The target was a restriction system protein from Alphaproteobacteria.

Target sequence: MAIRDVQTLMLPVLREAAADEVRIGDVVERLTNNFHLTSEERSHLLPSGRQTTFANRVHWAKSYLGKAGIVELTRRAHFRITARGREVLAQPPDRIDIKYLTRFPEF

Starting nanobody, numbered sequentially: QVQLQESGGGLVQAGGSLRLSCAASGSSVNLYGIGWYRQAPGKQRELVAVILLDIIVYADSVKGRFTISRDNAKNTVYLQMDSLRPEDTAVYYCNALDPFRGDKQYWGQGTQVTVSS

Folding the sequences together gives this model.
Amino acid sequence: MAIRDVQTLMLPVLREAAADEVRIGDVVERLTNNFHLTSEERSHLLPSGRQTTFANRVHWAKSYLGKAGIVELTRRAHFRITARGREVLAQPPDRIDIKYLTRFPEF
Amino acid sequence: QVQLQESGGGLVQAGGSLRLSCAASGSSVNLYGIGWYRQAPGKQRELVAVILLDIIVYADSVKGRFTISRDNAKNTVYLQMDSLRPEDTAVYYCNALDPFRGDKQYWGQGTQVTVSS
Repeated sequence: MAIRDVQTLMLPVLREAAADEVRIGDVVERLTNNFHLTSEERSHLLPSGRQTTFANRVHWAKSYLGKAGIVELTRRAHFRITARGREVLAQPPDRIDIKYLTRFPEF
Repeated sequence: QVQLQESGGGLVQAGGSLRLSCAASGSSVNLYGIGWYRQAPGKQRELVAVILLDIIVYADSVKGRFTISRDNAKNTVYLQMDSLRPEDTAVYYCNALDPFRGDKQYWGQGTQVTVSS
């Protein structure tokens, strides 16, 4: 089973937040569809049994973007792109990974 | 709510080794992204190493010399620092990030590492 790495999800997550405030659950749903996850991948759970592995990876991707100041939480489970995030999308790297994030002082 | 306590800092000669510990209380560290950061006088805080699930990332300046690891039974994250150099001198901080509770970050108070030439 191929599980998307947190570091491969950061740019896709940022793109989902580019137009308007988004809810993290809707981002998980859209990315699940966009990556064409198999039914096995969609249903794969973490050992706790409380969330899917893919949802967990998307939450981590959002949180690291937030730590770097690229997105910001607005209200429970919602976030939006910041001015810094728009600058990143204007000249995006091939992927946003943890090393890329170290360029930002908040990270 | 998580509290982080760093230990293991000190004075060491160049070429020597230290092991830093970050002991967590309040919640299991395996639920967080755990990082070591350092800040030298007059410089910005910089990432040294991150352990996030099975992902480990090192700053280029420490790759091959430092090793981050996690002991879930002791609820502790370690930074083994070998082949220390004077430029590694800094206060080292442990950070934990919680992606499911408003992206809360927890910082330890820091531990001083001084590497003499």

All structures and effects on binding below are computed predictions, not measurements.

## Trial 1: L52Y

L52, in the binder's CDR2, packed against target V6, W60 and Y64. In the L52Y variant, predicted recognition of the target was poorer than in the starting design, which remained the current lead. No reliable pose emerged, perhaps because tyrosine was too large for this hydrophobic patch.

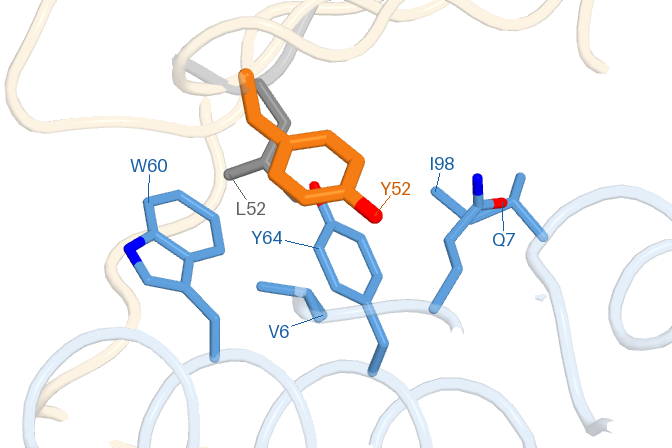
L52Y near target V6, W60 and Y64, with the old side chain gray, the new one orange and target residues blue. Dashes in these pictures mark polar contacts in a single prediction; a bond that most other predictions lack is treated as absent in the text.

## Trial 2: L52W and D103S

L52W was paired with D103S in CDR3, where the aspartate formed a salt bridge with target K62, hydrogen-bonded to S63 and touched L73. The pair was thought to leave the binder far less able to bind. The complex could not be modelled with confidence; added bulk, the lost charge or both may have been responsible.

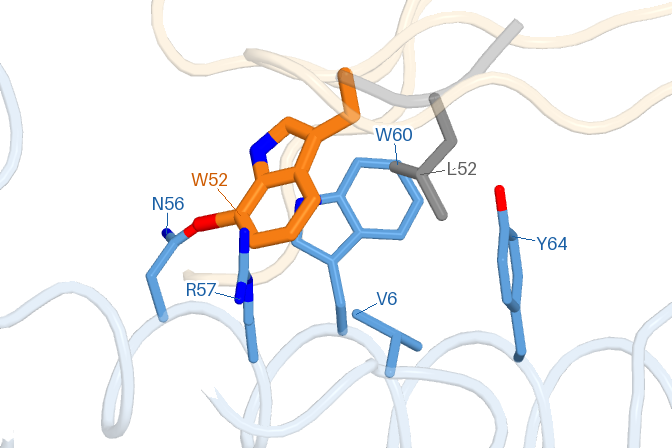
L52W near target V6, W60 and Y64.

## Trial 3: V57L

V57, in CDR2, rested on target I98. Given V57L, the variant was expected to fall short of the current lead. Its placement was uncertain, hinting that a longer side chain fitted poorly here.

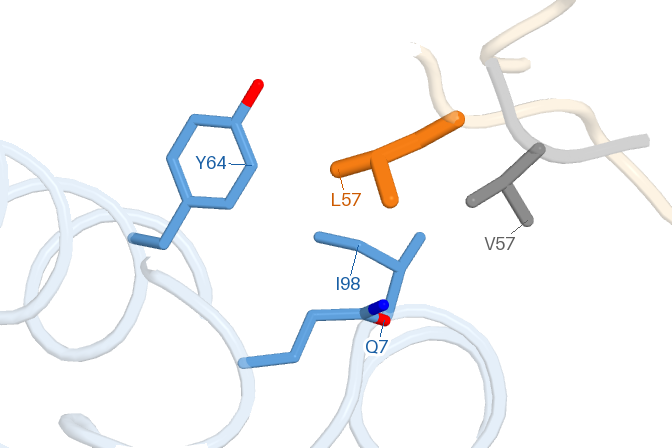
V57L near target Q7, Y64 and I98.

## Trial 4: G33N and P99V

G33, in CDR1, grazed target W60 and Y64. P99, in CDR3, packed against target W60 and made a backbone hydrogen bond to K62. With G33N and P99V, predicted recognition was far poorer. No dependable pose was found, and the substitutions' effects could not be separated.

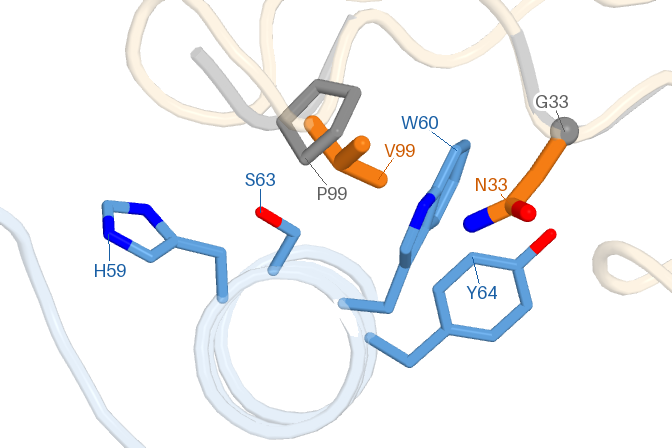
P99V and G33N, laid onto the earlier design's pose, near target H59, W60, S63 and Y64.

## Trial 5: V57T and F100P

V57T made the residue against target I98 more polar, while F100P removed a CDR3 ring that lay against target Q51, N56 and H59. The variant was thought to be less able to bind. T57 still met I98, but P100 had no lasting contact, and binder P99 lost its hydrogen bond to target K62. These losses probably outweighed gains elsewhere, including a hydrogen bond from framework Y37 to target K67.

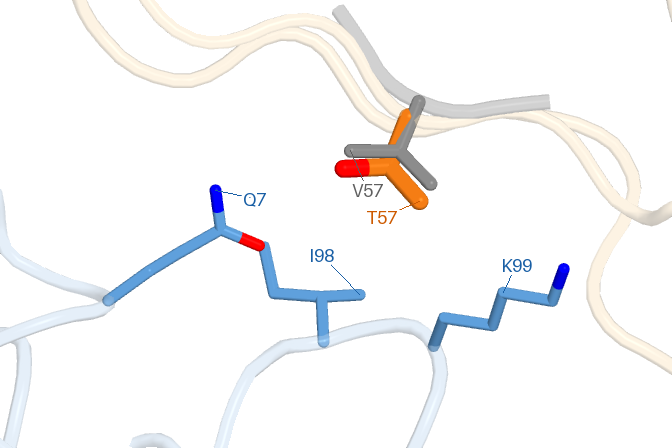
V57T near target Q7, I98 and K99.

## Trial 6: G33V

G33V alone put a branched side chain where glycine skimmed target W60 and Y64. The variant was expected to fall far short of the current lead. It gave no trustworthy pose, suggesting little room for a side chain beside those rings.

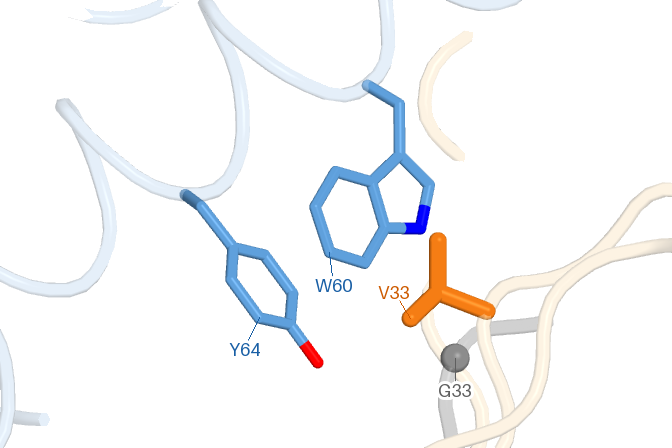
G33V near target W60 and Y64.

## Trial 7: N30S and L53E

N30, in CDR1, had no consistent target contact; L53, in CDR2, leaned on target R57 and W60. With N30S and L53E, predicted recognition improved, and the variant became the current lead. E53 formed a salt bridge with R57 and a hydrogen bond to target N56, while S30 stayed out of contact. Charge pairing was the likely benefit, though neither substitution was tested alone.

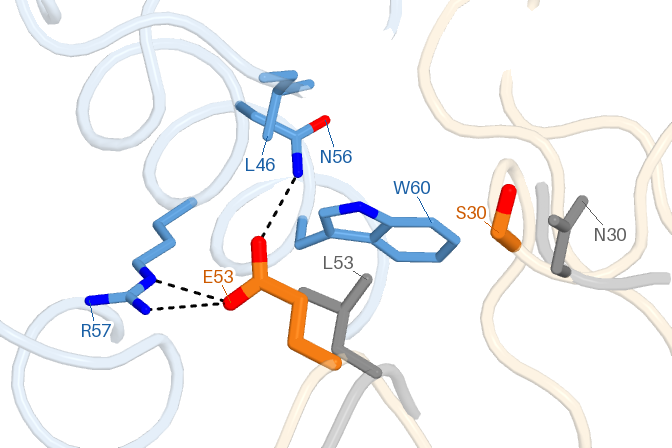
L53E and N30S, with target N56, R57 and W60.

## Trial 8: L31E and F100Y

L31, in CDR1, brushed target W60, and F100 lay against target Q51, N56 and H59. L31E with F100Y was thought to leave the binder better able to bind, and both were carried forward. E31 remained marginal, whereas Y100 kept the packing on H59 and hydrogen-bonded to N56. A ring bearing a hydroxyl plausibly suited this polar patch, although the gain belonged to the pair.

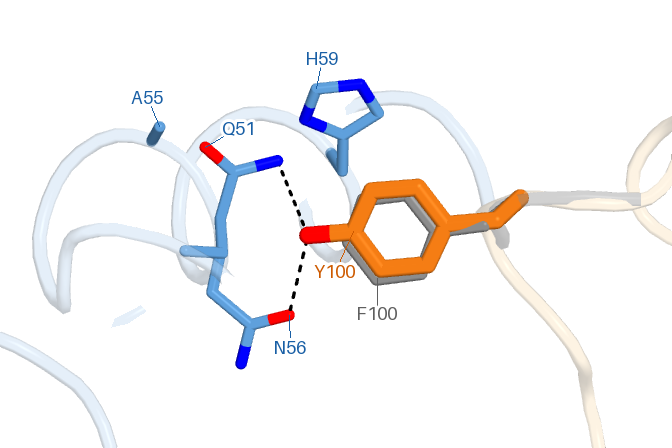
F100Y near target Q51, N56 and H59.

## Trial 9: D98G

D98, in CDR3, made no stable contact with the target. Given D98G, the variant was expected to surpass the current lead by a wide margin, and it took over. The backbones of binder G98 and L97 hydrogen-bonded to target S63 and W60, respectively. L97 also packed against target K67, and P99 against N56. Glycine probably let the loop settle closer to the target helix, more than repaying the loss of binder D103's bonds to K62 and S63.

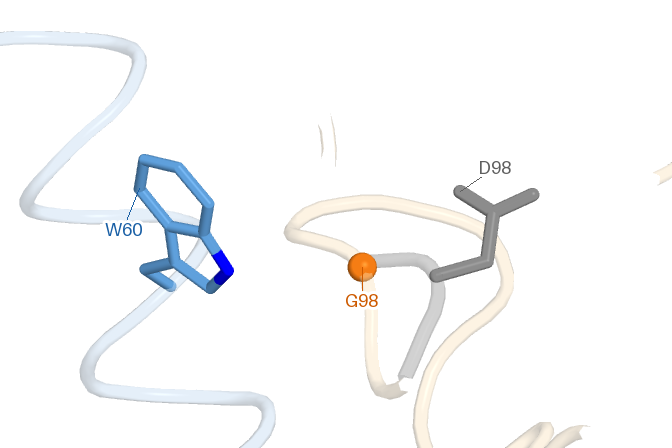
D98G near target W60.

## Trial 10: L52I and G98D

L52I reshaped the side chain against target V6, W60 and Y64, while G98D restored aspartate where the backbone bonded to target S63. Predicted recognition was poorer than in the current lead. I52 no longer reached V6. Binder D103 regained its bonds, but the backbone hydrogen bonds of positions 97 and 98 disappeared, so either substitution could have contributed.

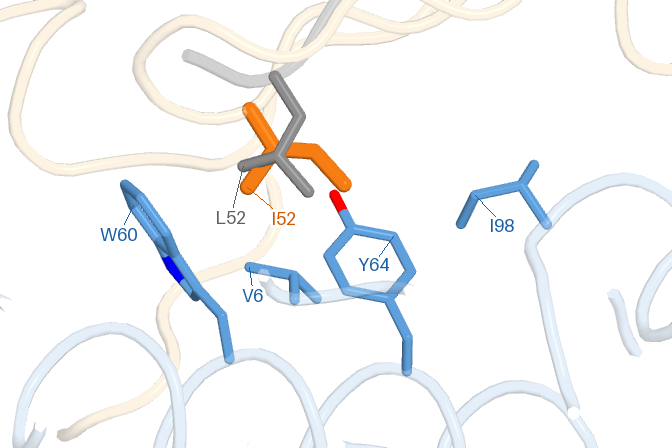
L52I near target V6, W60 and Y64.

## Trial 11: G33L and L52Y

G33L and L52Y enlarged binder residues that both bordered target W60 and Y64. The variant was thought to be far less able to bind. No credible pose emerged, consistent with the crowding inferred earlier at each position.

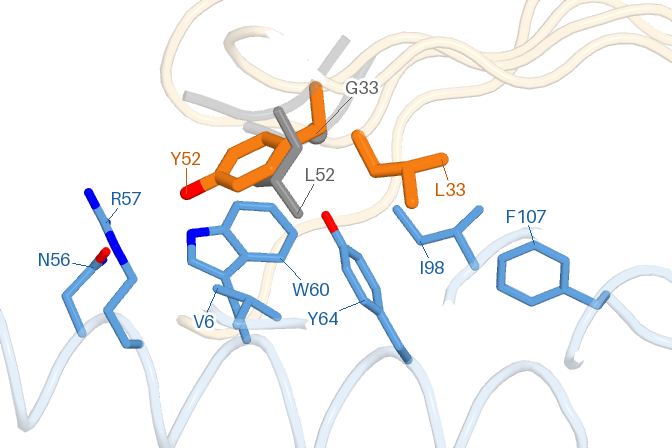
L52Y and G33L near target V6, W60 and Y64.

## Trial 12: E53R and G102R

E53 formed a salt bridge with target R57 and touched W60; the backbone of G102, in CDR3, hydrogen-bonded to target S63. Given E53R and G102R, binding was expected to fall far short of the current lead's. R53 placed a positive charge beside R57, and R102 lost the hydrogen bond, only grazing target L73. Repulsion and a disturbed CDR3 probably both mattered.

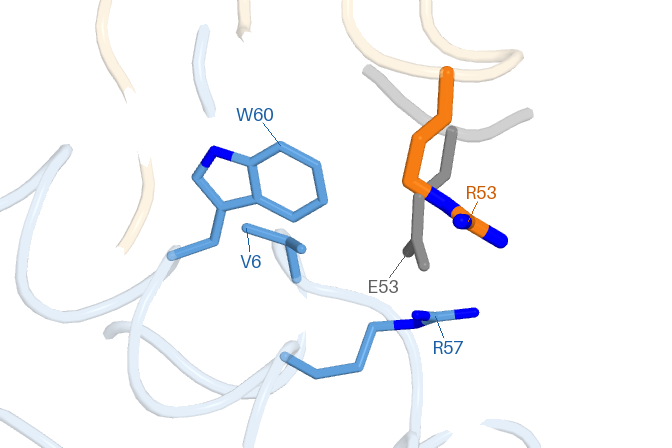
E53R near target R57 and W60.

## Trial 13: P99L

P99 now packed against target N56, H59 and W60, with backbone hydrogen bonds to K62 and S63. In the P99L variant, predicted recognition was poorer. Leucine retained H59 and W60 but lost N56 and the hydrogen bonds, suggesting that proline's ring held the backbone in a useful shape.

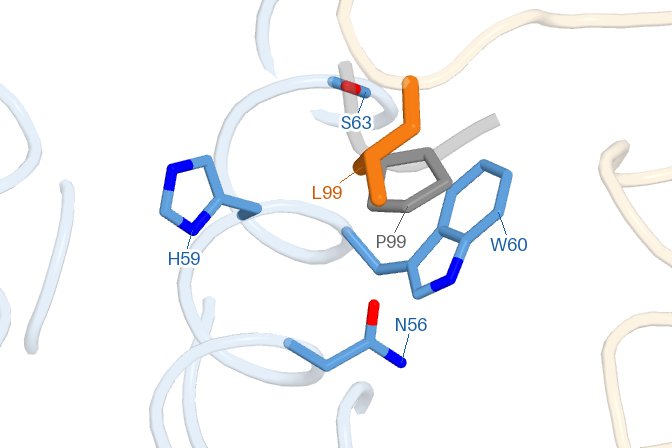
P99L near target N56, H59, W60 and S63.

## Trial 14: I55L and G102P

I55, in CDR2, touched target D5 and Q7, and G102 bonded to target S63. I55L with G102P was thought to leave the binder less able to bind. L55 kept only Q7. P102 packed against target S63, G66 and L73 but lost the hydrogen bond, and binder L97 lost its bond to W60. Proline, which is rigid and lacks an amide hydrogen, may have disrupted the loop, though I55L could share the cost.

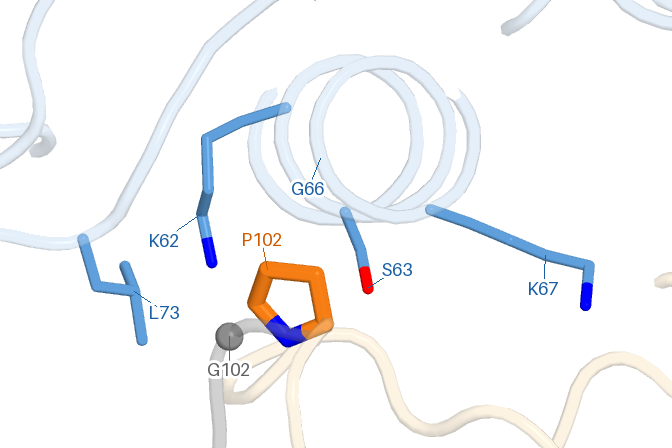
G102P near target S63, G66 and L73.

## Trial 15: L52Q

L52Q put a polar side chain where leucine met target V6, W60 and Y64. The variant was expected to fall short of the current lead. Q52 touched only W60, and framework L47 lost contact with target T102. The amide was presumably a poor match for the hydrophobic patch.

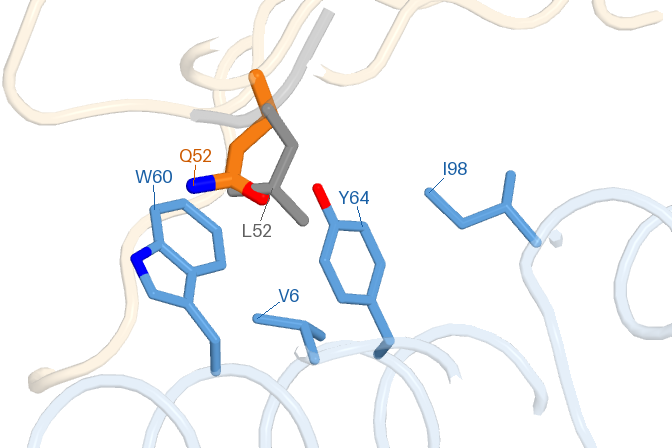
L52Q near target V6, W60 and Y64.

## Trial 16: E53L and G98D

E53L and G98D restored starting residues at the positions bonded to target R57 and S63, respectively. Predicted recognition was poorer. L53 touched R57 without a salt bridge, D98 made no lasting contact, and binder L97 again lost its bond to target W60. The return of binder D103's bonds apparently did not compensate.

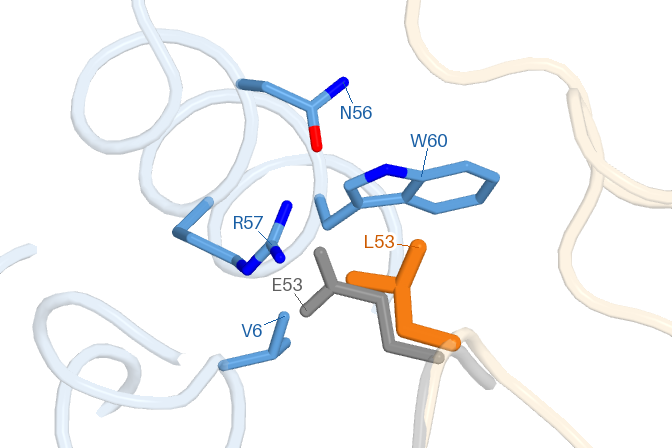
E53L near target N56, R57 and W60.

## Trial 17: G33M and P99K

G33M added a long side chain beside target W60 and Y64, while P99K replaced the proline whose backbone bonded to target K62 and S63. The variant was thought to be far less able to bind. M33 packed against target W60, Y64 and K67, and K99 hydrogen-bonded to Q51 and N56. However, the backbone bonds at position 99 vanished, as did binder E53's salt bridge and L52's contact with target V6. The new contacts may have come at the price of displacing the loops.

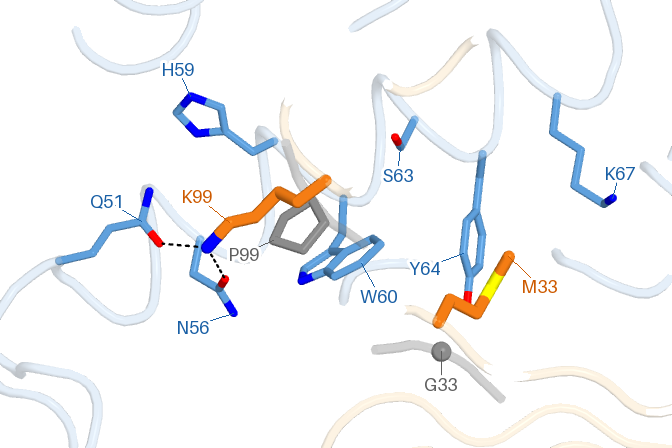
P99K and G33M near target Q51, N56, W60, Y64 and K67.

## The final design

The best design came from trial 9 and carried N30S, L31E, L53E, D98G and F100Y. Its interface was modelled with confidence, and it was predicted to bind far better than the starting nanobody.

Final sequence: QVQLQESGGGLVQAGGSLRLSCAASGSSVSEYGIGWYRQAPGKQRELVAVILEDIIVYADSVKGRFTISRDNAKNTVYLQMDSLRPEDTAVYYCNALGPYRGDKQYWGQGTQVTVSS

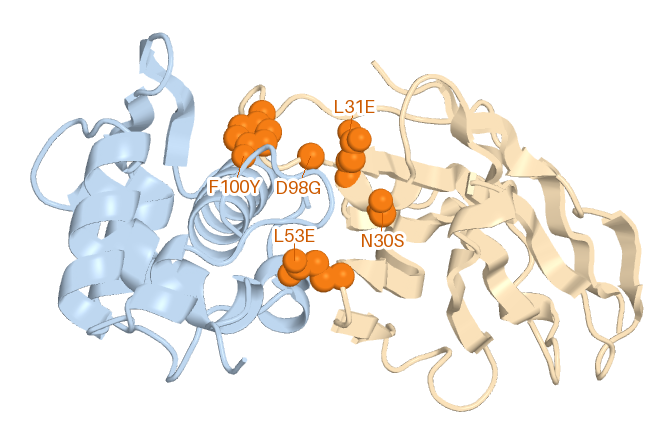
The final complex, with the target pale blue, the binder pale orange and side chains that differ from the start as orange spheres.

## What the predictions favored

The predictions favored a CDR3 lying close along the target helix from N56 to K67, with binder L97, G98, P99 and G102 making backbone hydrogen bonds to target W60, K62 and S63. Glycine at 98 and proline at 99 had the clearest support. Glycine at 102 and a tyrosine at 100, reaching target Q51, N56 and H59, were supported only by paired substitutions.

Elsewhere on the binder, they favored leucine at 52 against target V6, W60 and Y64, glycine at 33 beside those rings, valine at 57 against target I98 and, less certainly, glutamate at 53 facing target R57. Binder L47, V50, D60 and Q105 also met the target, at T102, I98, K99 and K67 respectively, but were never varied.

The changes to avoid, by these predictions, were added bulk at 33 or 57, aromatic or polar residues at 52, a positive charge facing target R57, and substitutions that traded CDR3 backbone hydrogen bonds for side-chain contacts.